# Mutating a minibinder against a Serratia DUF7668 protein

The target is a DUF7668 domain-containing protein from Serratia.

Target sequence, possibly a single domain of the protein: MREQRVEVLNVAYELIEDFLSHMSNGDYVFLKDKYGVSDAVAVEMRAFLEENVDEINAVILPPPRQIAFNERGGRVPLAAYGEQDENYCWRVECLLWIDGRESEITAYFDLFHENEVFRIEYLYLGS

Starting minibinder: MLSSKEERSLVYKNPELRELVRAYLEKYGATADEFREFARIVAEYADEYGIEAAIEYVEELLS

Predicted structure:
């Protein structure tokens, strides 16, 4: 159980890092193909980023690995929530680092573990 | 007038409203600027009349 939770967090981190890298670069074709981000969702994502991120070429990343899973200031920067008994769906909340600095922006995902494959589903950006 | 953060809270935290707004964008298309205006209108509707009314509003636009 504890080892499974560590695996879930590590997988979430890797998938979210990949997602955020492509979001940073405006690679909406990749986000659509790999993560199912529809054209409509891409428009809203772009609208949010243009309004809330000062730099067009800002580098958007998950929290540094060293601190991502540890509570700080009453919050865990990258956290997964879910029913232990089912172990196939988790809500993941990832506080964003923008140009190397902690931001006020959180990305929300669901993480699924189905048929021994992990995948994430993007939900929205918020504060 | 609602801030961008307040708009996101009202529109995107609720899964049903979120999916309806996305369905509207899919059907009619929008630039990011056009989306911001639409999202603002929906969020103001939800703030003034409640989430259920906003859902009905977007459903009517889709019908």
């Amino acid at each position: 159980m504890r080892e499974q939770r560590v695996e879930v967090l590590n997988v979430a981190y890797e998938l979210i890092e990949d997602f955020l890298s492509h979001m940073s670069n405006g690679d909406y074709v990749f986000l659509k193909d790999k993560y199912g981000v529809s054209d409509a969702v891409a428009v809203e994502m772009r609208a949010f980023l243009e309004e809330n991120v000062d730099e067009i070429n800002a580098v958007i990343l998950p929290p540094p690995r060293q601190i991502a899973f540890n509570e700080r200031g009453g919050r865990v920067p990258l956290a997964a929530y879910g029913e232990q008994d089912e172990n196939y769906c988790w809500r993941v909340e990832c506080l964003l680092w923008i140009d190397g600095r902690e931001s006020e922006i959180t990305a929300y995902f669901d993480l699924f573990h189905e048929n021994e494959v992990f995948r994430i589903e993007y939900l929205y950006l918020g504060s | 007038m609602l801030s961008s953060k307040e708009e996101r809270s009202l529109v995107y935290k609720n899964p049903e409203l979120r999916e309806l707004v996305r369905a509207y964008l899919e059907k009619y298309g929008a630039t990011a600027d056009e989306f911001r205006e639409f999202a603002r209108i929906v969020a103001e509707y939800a703030d003034e009349y409640g989430i259920e009314a906003a859902i009905e509003y977007v459903e009517e636009l889709l019908s």

Every structure and every verdict on binding here comes from computation, with nothing measured by experiment.

Round 1. The binder mutations Tyr12→Leu + Leu25→Ile have a positive predicted effect. In the binder's first helix, Tyr12 rests against the target's strand residue Tyr124; leucine keeps that contact and adds the target's Glu44. In the second helix, isoleucine extends position 25 from the target's Ala40 to its Val43 as well. Both aliphatic side chains may fit more closely, though their contributions cannot be separated. This design becomes the template, the best so far and the basis for further mutation.

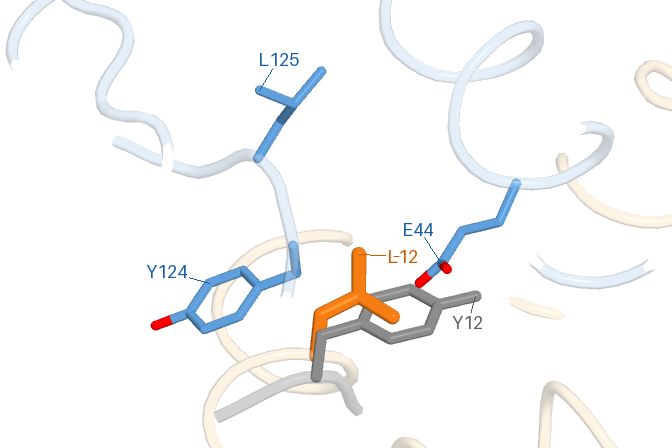
Tyr12→Leu beside target Glu44, Tyr124 and Leu125, with the old side chain gray, the new one orange and target residues blue. Dashes in these pictures mark polar contacts in a single prediction; the text counts only contacts that most of the models share.

Round 2. For Lys5→Leu + Ile25→Arg, the predicted effect is strongly negative. No reliable binding arrangement emerges. In the template, first-helix Lys5 lies against the target's Asn52 and forms a salt bridge with its Glu104. Leucine cannot make that bridge, while arginine brings a charge to the nonpolar site at target Ala40 and Val43. Either could be responsible, and the template stands.

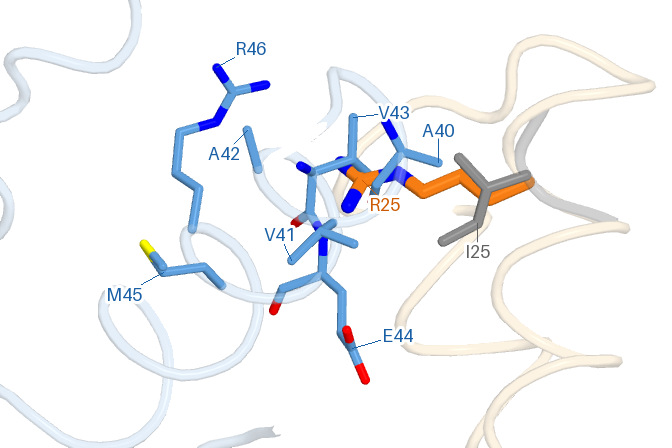
Ile25→Arg, overlaid on the template's pose, near target Ala40, Val43 and Glu44.

Round 3. Leu12→Tyr + Glu26→Asp has a large negative predicted effect. The model cannot place this binder with confidence. The mutations remove the leucine that meets target Glu44 and Tyr124 and shorten a second-helix side chain that only grazes target Ala40. The starting design docks with Tyr12, so tyrosine alone is an incomplete explanation. Aspartate, a poorer helix former than glutamate, may contribute.

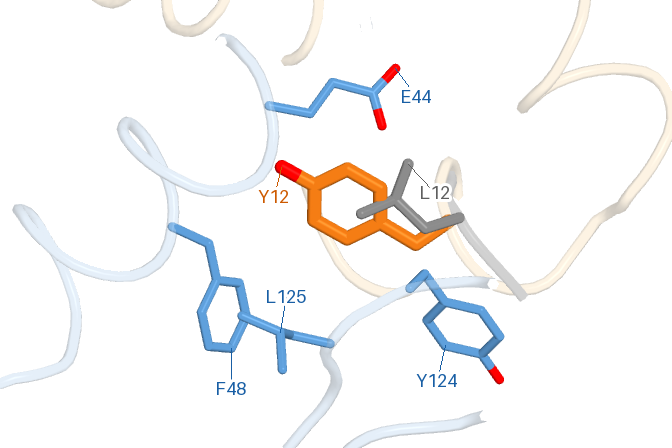
Leu12→Tyr with target Glu44, Phe48 and Tyr124.

Round 4. With Ser4→Asn + Arg36→Val, the predicted effect is sharply negative. First-helix Ser4 hydrogen-bonds to the target's Glu51, which asparagine hardly reaches. Third-helix Arg36 lies across target Ala47 and Glu51, hydrogen-bonds to the Ala47 backbone and forms a salt bridge with Glu50; valine merely brushes Ala47. Binder Arg8 and Ile25 also lose contact with target Phe48 and Val43, respectively. Stripping polar partners from this acidic stretch plausibly accounts for the decline.

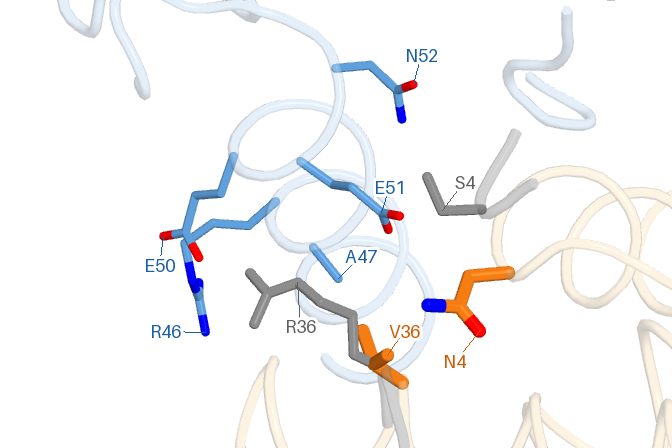
Arg36→Val and Ser4→Asn around target Ala47, Glu50 and Glu51.

Round 5. A large negative effect is predicted for Lys5→Gln + Phe35→Arg. The complex has no dependable modelled structure. Glutamine lacks the charge that pairs Lys5 with target Glu104, and arginine replaces a third-helix ring that leans on target Glu44. An acidic neighbour might seem to invite arginine, but the ring's broad nonpolar face may matter more. The round does not distinguish the two losses.

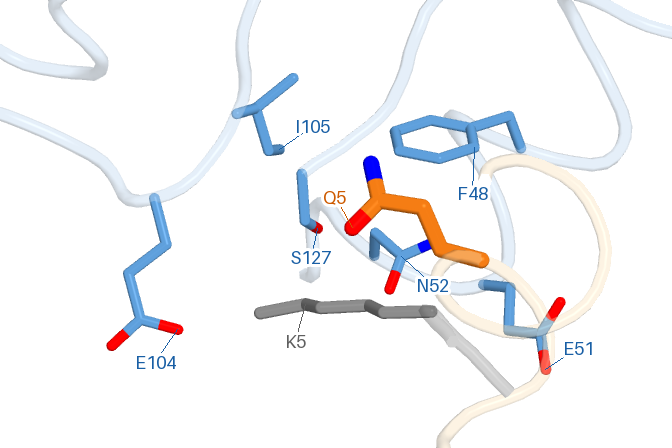
Lys5→Gln, superimposed on the template's pose, near target Asn52 and Glu104.

Round 6. The single mutation Ala32→Val is neutral in its predicted effect. This third-helix position expands its contact from target Ala47 to Val43 and Arg46 too. Binder Phe35 gains target Val43, and binder Asp33 no longer sits near the like-charged target Glu50. However, binder Arg36 loses its packing and backbone hydrogen bond at target Ala47. Gains and losses seem to cancel, and the template keeps alanine.

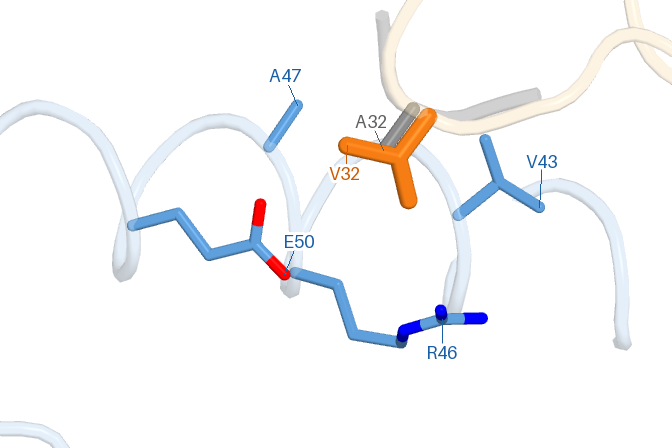
Ala32→Val among target Val43, Arg46 and Ala47.

Round 7. The predicted effect of Arg8→Lys + Arg36→Ile is strongly negative. In the first helix, lysine preserves Arg8's contact with target Phe48 and its salt bridge to target Glu51. Isoleucine still lies against target Ala47 and Glu51, but offers neither the backbone hydrogen bond nor the salt bridge to target Glu50. Position 36 is therefore the likelier cause, suggesting that packing alone is insufficient there.

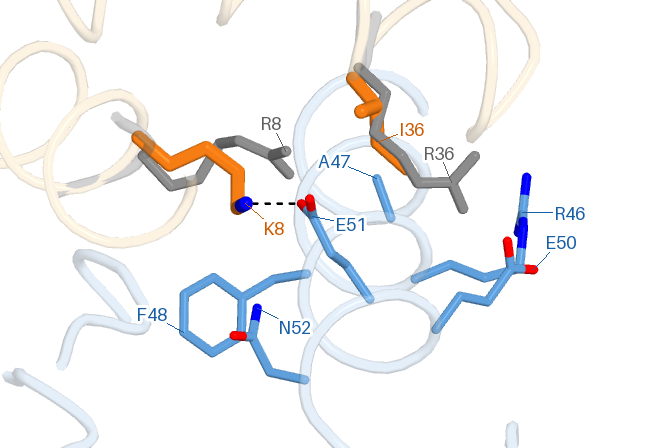
Arg36→Ile and Arg8→Lys beside target Ala47, Phe48, Glu50 and Glu51.

Round 8. Ser4→His + Arg22→Ile gives a heavily negative predicted effect. The binder's position becomes uncertain. In the template, second-helix Arg22 spans the target's helix and strand: it rests on Val41 and Glu44, forms a salt bridge with Glu44 and hydrogen-bonds to the Leu123 backbone. Isoleucine can supply neither polar interaction. That is a plausible cause, although histidine may also disturb Ser4's hydrogen bond to target Glu51.

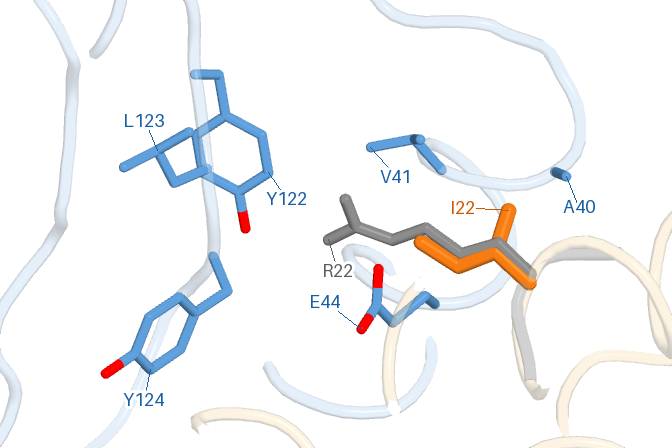
Arg22→Ile, placed on the template's pose, with target Val41, Glu44 and Leu123.

Round 9. Ile25→Phe alone has a large negative predicted effect. Despite its size, phenylalanine scarcely meets target Ala40 and loses Val43. Contacts also disappear between binder Lys5 and target Glu104, binder Arg8 and target Phe48, and the packing of binder Arg22 on target Glu44. The ring probably fits poorly enough to shift the binder.

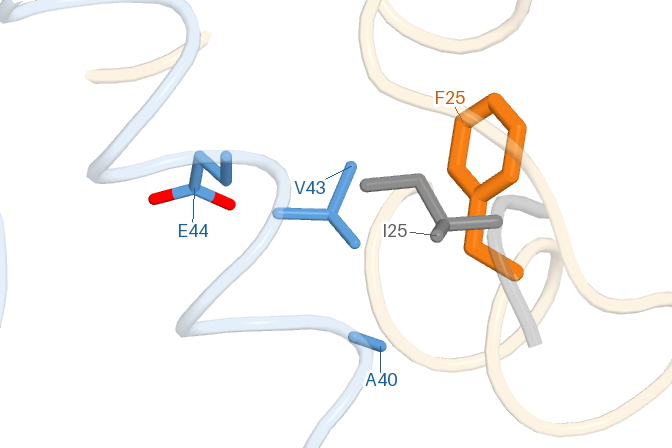
Ile25→Phe next to target Ala40 and Val43.

Round 10. For Ile25→Met, the predicted effect is negative. Flexible methionine also loses target Val43 and only skims Ala40, while the binder's first helix gives up interactions with target Glu51, Glu104 and Phe48. Hydrophobicity appears insufficient at position 25, where isoleucine's compact, branched shape seems to count.

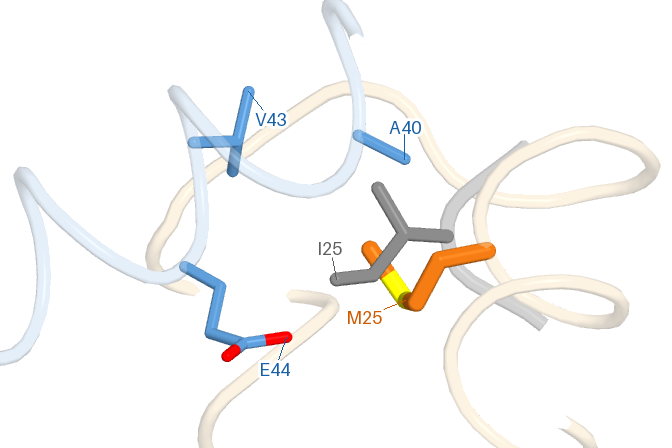
Ile25→Met with target Ala40, Val43 and Glu44.

Round 11. A negative effect is predicted for Leu12→Lys. Lysine stays against target Tyr124 and adds a hydrogen bond to the target's Leu125 backbone, but leaves Glu44. Binder Phe35 gains target Val43, whereas binder Lys5 and Arg8 lose target Glu104 and Phe48. The new hydrogen bond apparently does not repay the loss of leucine's packing.

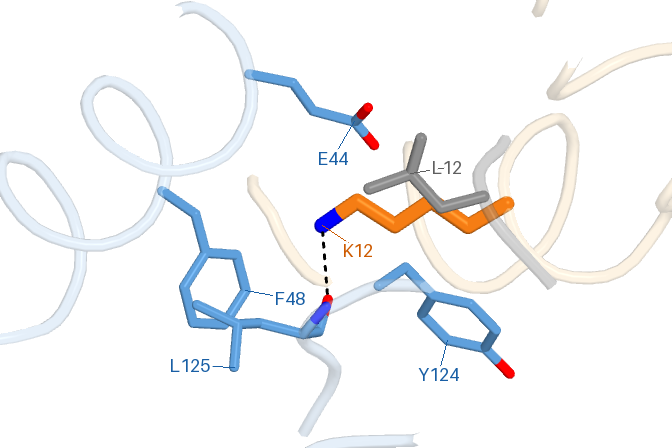
Leu12→Lys near target Glu44, Tyr124 and Leu125.

Round 12. With Leu12→Tyr + Ile55→Lys, the predicted effect is strongly negative. Tyrosine touches target Tyr124 but not Glu44; binder Ile25 picks up that glutamate, and binder Arg8 loses target Phe48. Position 55, in the fourth helix, has no persistent target contact with either side chain. These modest changes hardly explain so large a decline, and lysine may be unsettling the binder's own fold.

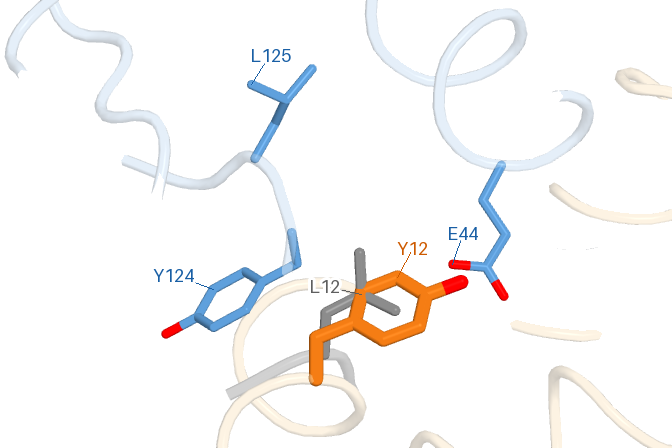
Leu12→Tyr beside target Glu44, Tyr124 and Leu125.

Round 13. Phe35→Tyr has a positive predicted effect. Where phenylalanine meets only target Glu44, tyrosine covers Val43, Glu44 and Ala47, and binder Glu26 gains a hydrogen bond to the target's Ala40 backbone. Broader coverage of the target helix seems to outweigh the lost contacts of binder Ser4, Lys5 and Arg8 with target Glu51, Glu104 and Phe48. Those first-helix contacts may thus be dispensable. Tyr35 joins the template.

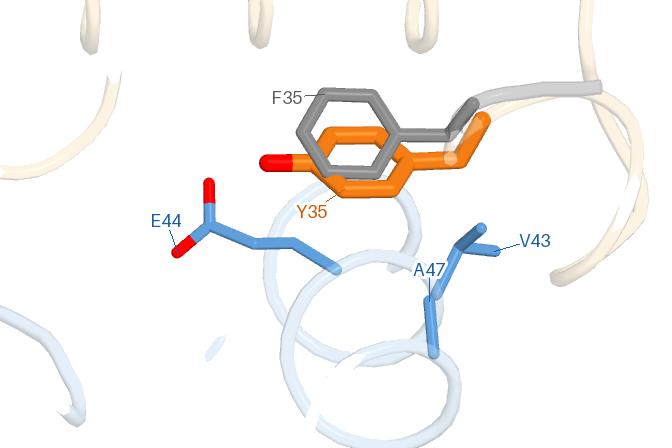
Phe35→Tyr against target Val43, Glu44 and Ala47.

Round 14. The predicted effect of Ala30→Met + Tyr35→Arg is severely negative. No convincing docked arrangement is found. Ala30, in the loop before the binder's third helix, only brushes target Val43, whereas Tyr35 covers the neighbouring helical surface. Arg35 accompanies the same result in round 5, which casts suspicion on losing the ring, although neither round isolates it.

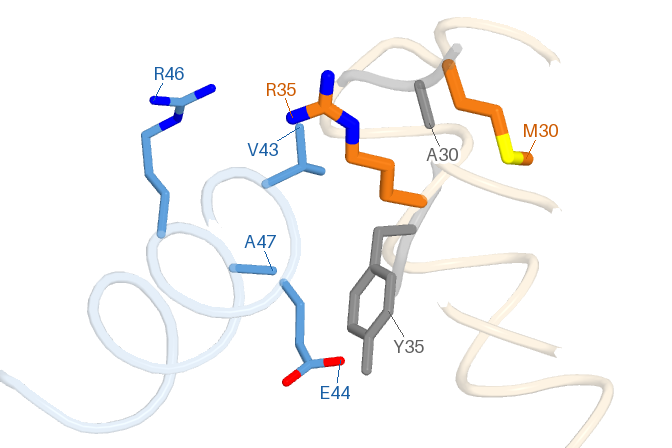
Tyr35→Arg and Ala30→Met, overlaid on the template's pose, near target Val43, Glu44 and Ala47.

Round 15. For Ala30→Leu + Ala32→Val, the predicted effect is positive. Valine again extends from target Ala47 to Val43 and Arg46, while leucine remains at the fringe of Val43. Binder Ser4 recovers its hydrogen bond to target Glu51, binder Arg22 regains packing on target Glu44, and binder Asp33 is no longer close to target Glu50, though binder Glu26 loses its hydrogen bond. Since Val32 alone is neutral in round 6, the gain may depend on Leu30, on the Tyr35 background or on both. The template takes both mutations.

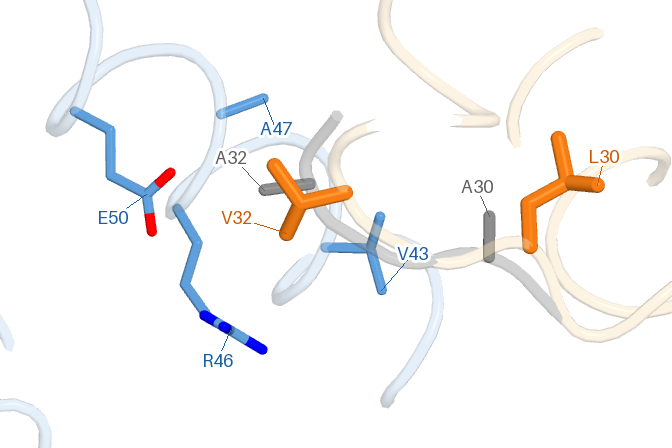
Ala32→Val and Ala30→Leu with target Val43, Arg46 and Ala47.

Round 16. Ile25→Leu + Val32→Glu produces a negative predicted effect. Leucine keeps target Ala40 but drops Val43. Glutamate forms a salt bridge with target Arg46, yet abandons Val43 and Ala47 and approaches the like-charged Glu50. The bridge probably cannot offset both the repulsion and the lost nonpolar contact, so Ile25 and Val32 remain.

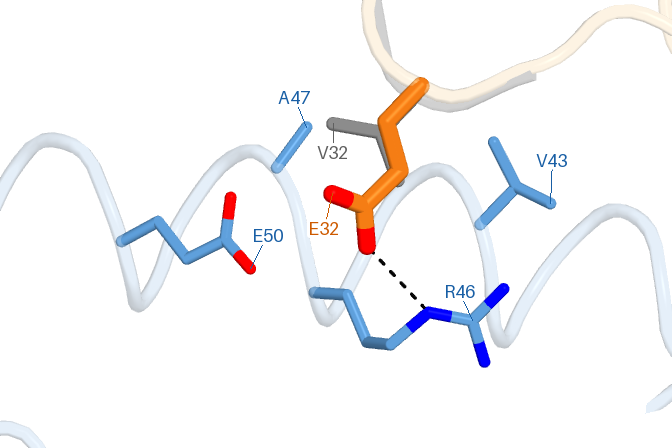
Val32→Glu between target Arg46 and Glu50.

Round 17. With Ser9→Arg + Arg36→Lys, the predicted effect is neutral. First-helix Ser9 has no lasting target contact, whereas arginine reaches the target's Ser127 backbone with a hydrogen bond. Lysine gives up the hydrogen bond to target Ala47 but packs against Ala47 and Glu51 and preserves the Glu50 salt bridge. Set beside rounds 4 and 7, this suggests that positive charge is the key property at position 36, though Arg9 may mask a small cost. The template is unchanged.

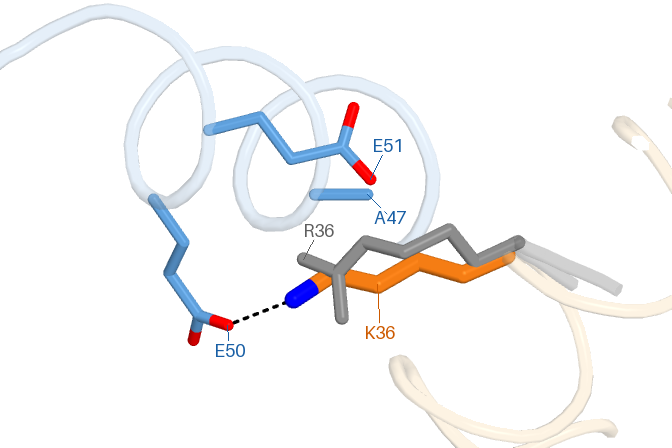
Arg36→Lys beside target Ala47, Glu50 and Glu51.

The best design overall is the template from round 15, carrying Tyr12→Leu + Leu25→Ile + Ala30→Leu + Ala32→Val + Phe35→Tyr. Its interface is modelled with confidence, and its predicted binding is far better than that of the starting design.

Final sequence: MLSSKEERSLVLKNPELRELVRAYIEKYGLTVDEYREFARIVAEYADEYGIEAAIEYVEELLS

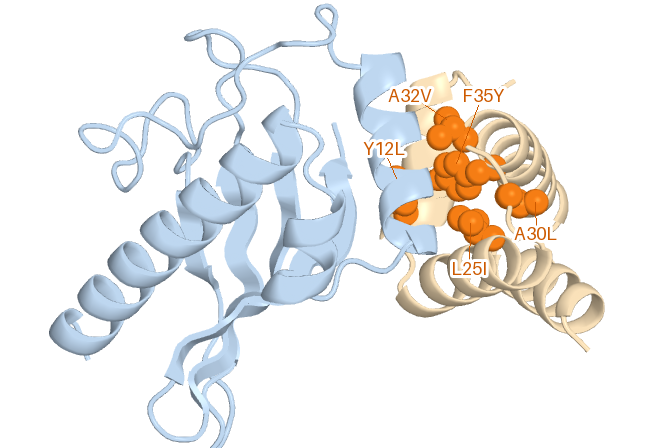
The final complex, with the target pale blue, the binder pale orange and side chains that differ from the start shown as orange spheres.

Against this target, the predictions favor close nonpolar coverage of the helical face formed by Ala40, Val43, Glu44 and Ala47. On the binder, that means isoleucine at 25, tyrosine at 35 and valine at 32, the last accompanied by Leu30. Leucine at 12 links target Glu44 to Tyr124, which binder Lys13 and Arg18 also touch.

Around this patch, the favored designs meet the target's glutamates with positive charges: Arg22 for Glu44 and the Leu123 backbone, and arginine or possibly lysine at 36 for Glu50. Binder Ser4 and Arg8 engage target Glu51, and binder Lys5 pairs with target Glu104, though these first-helix interactions appear less essential.

The predictions disfavor phenylalanine or methionine at 25 and lysine at 12. On the less direct evidence of paired mutations, they also argue against tyrosine at 12, arginine at 25 or 35, glutamate at 32, and aliphatic replacements for Arg22 or Arg36.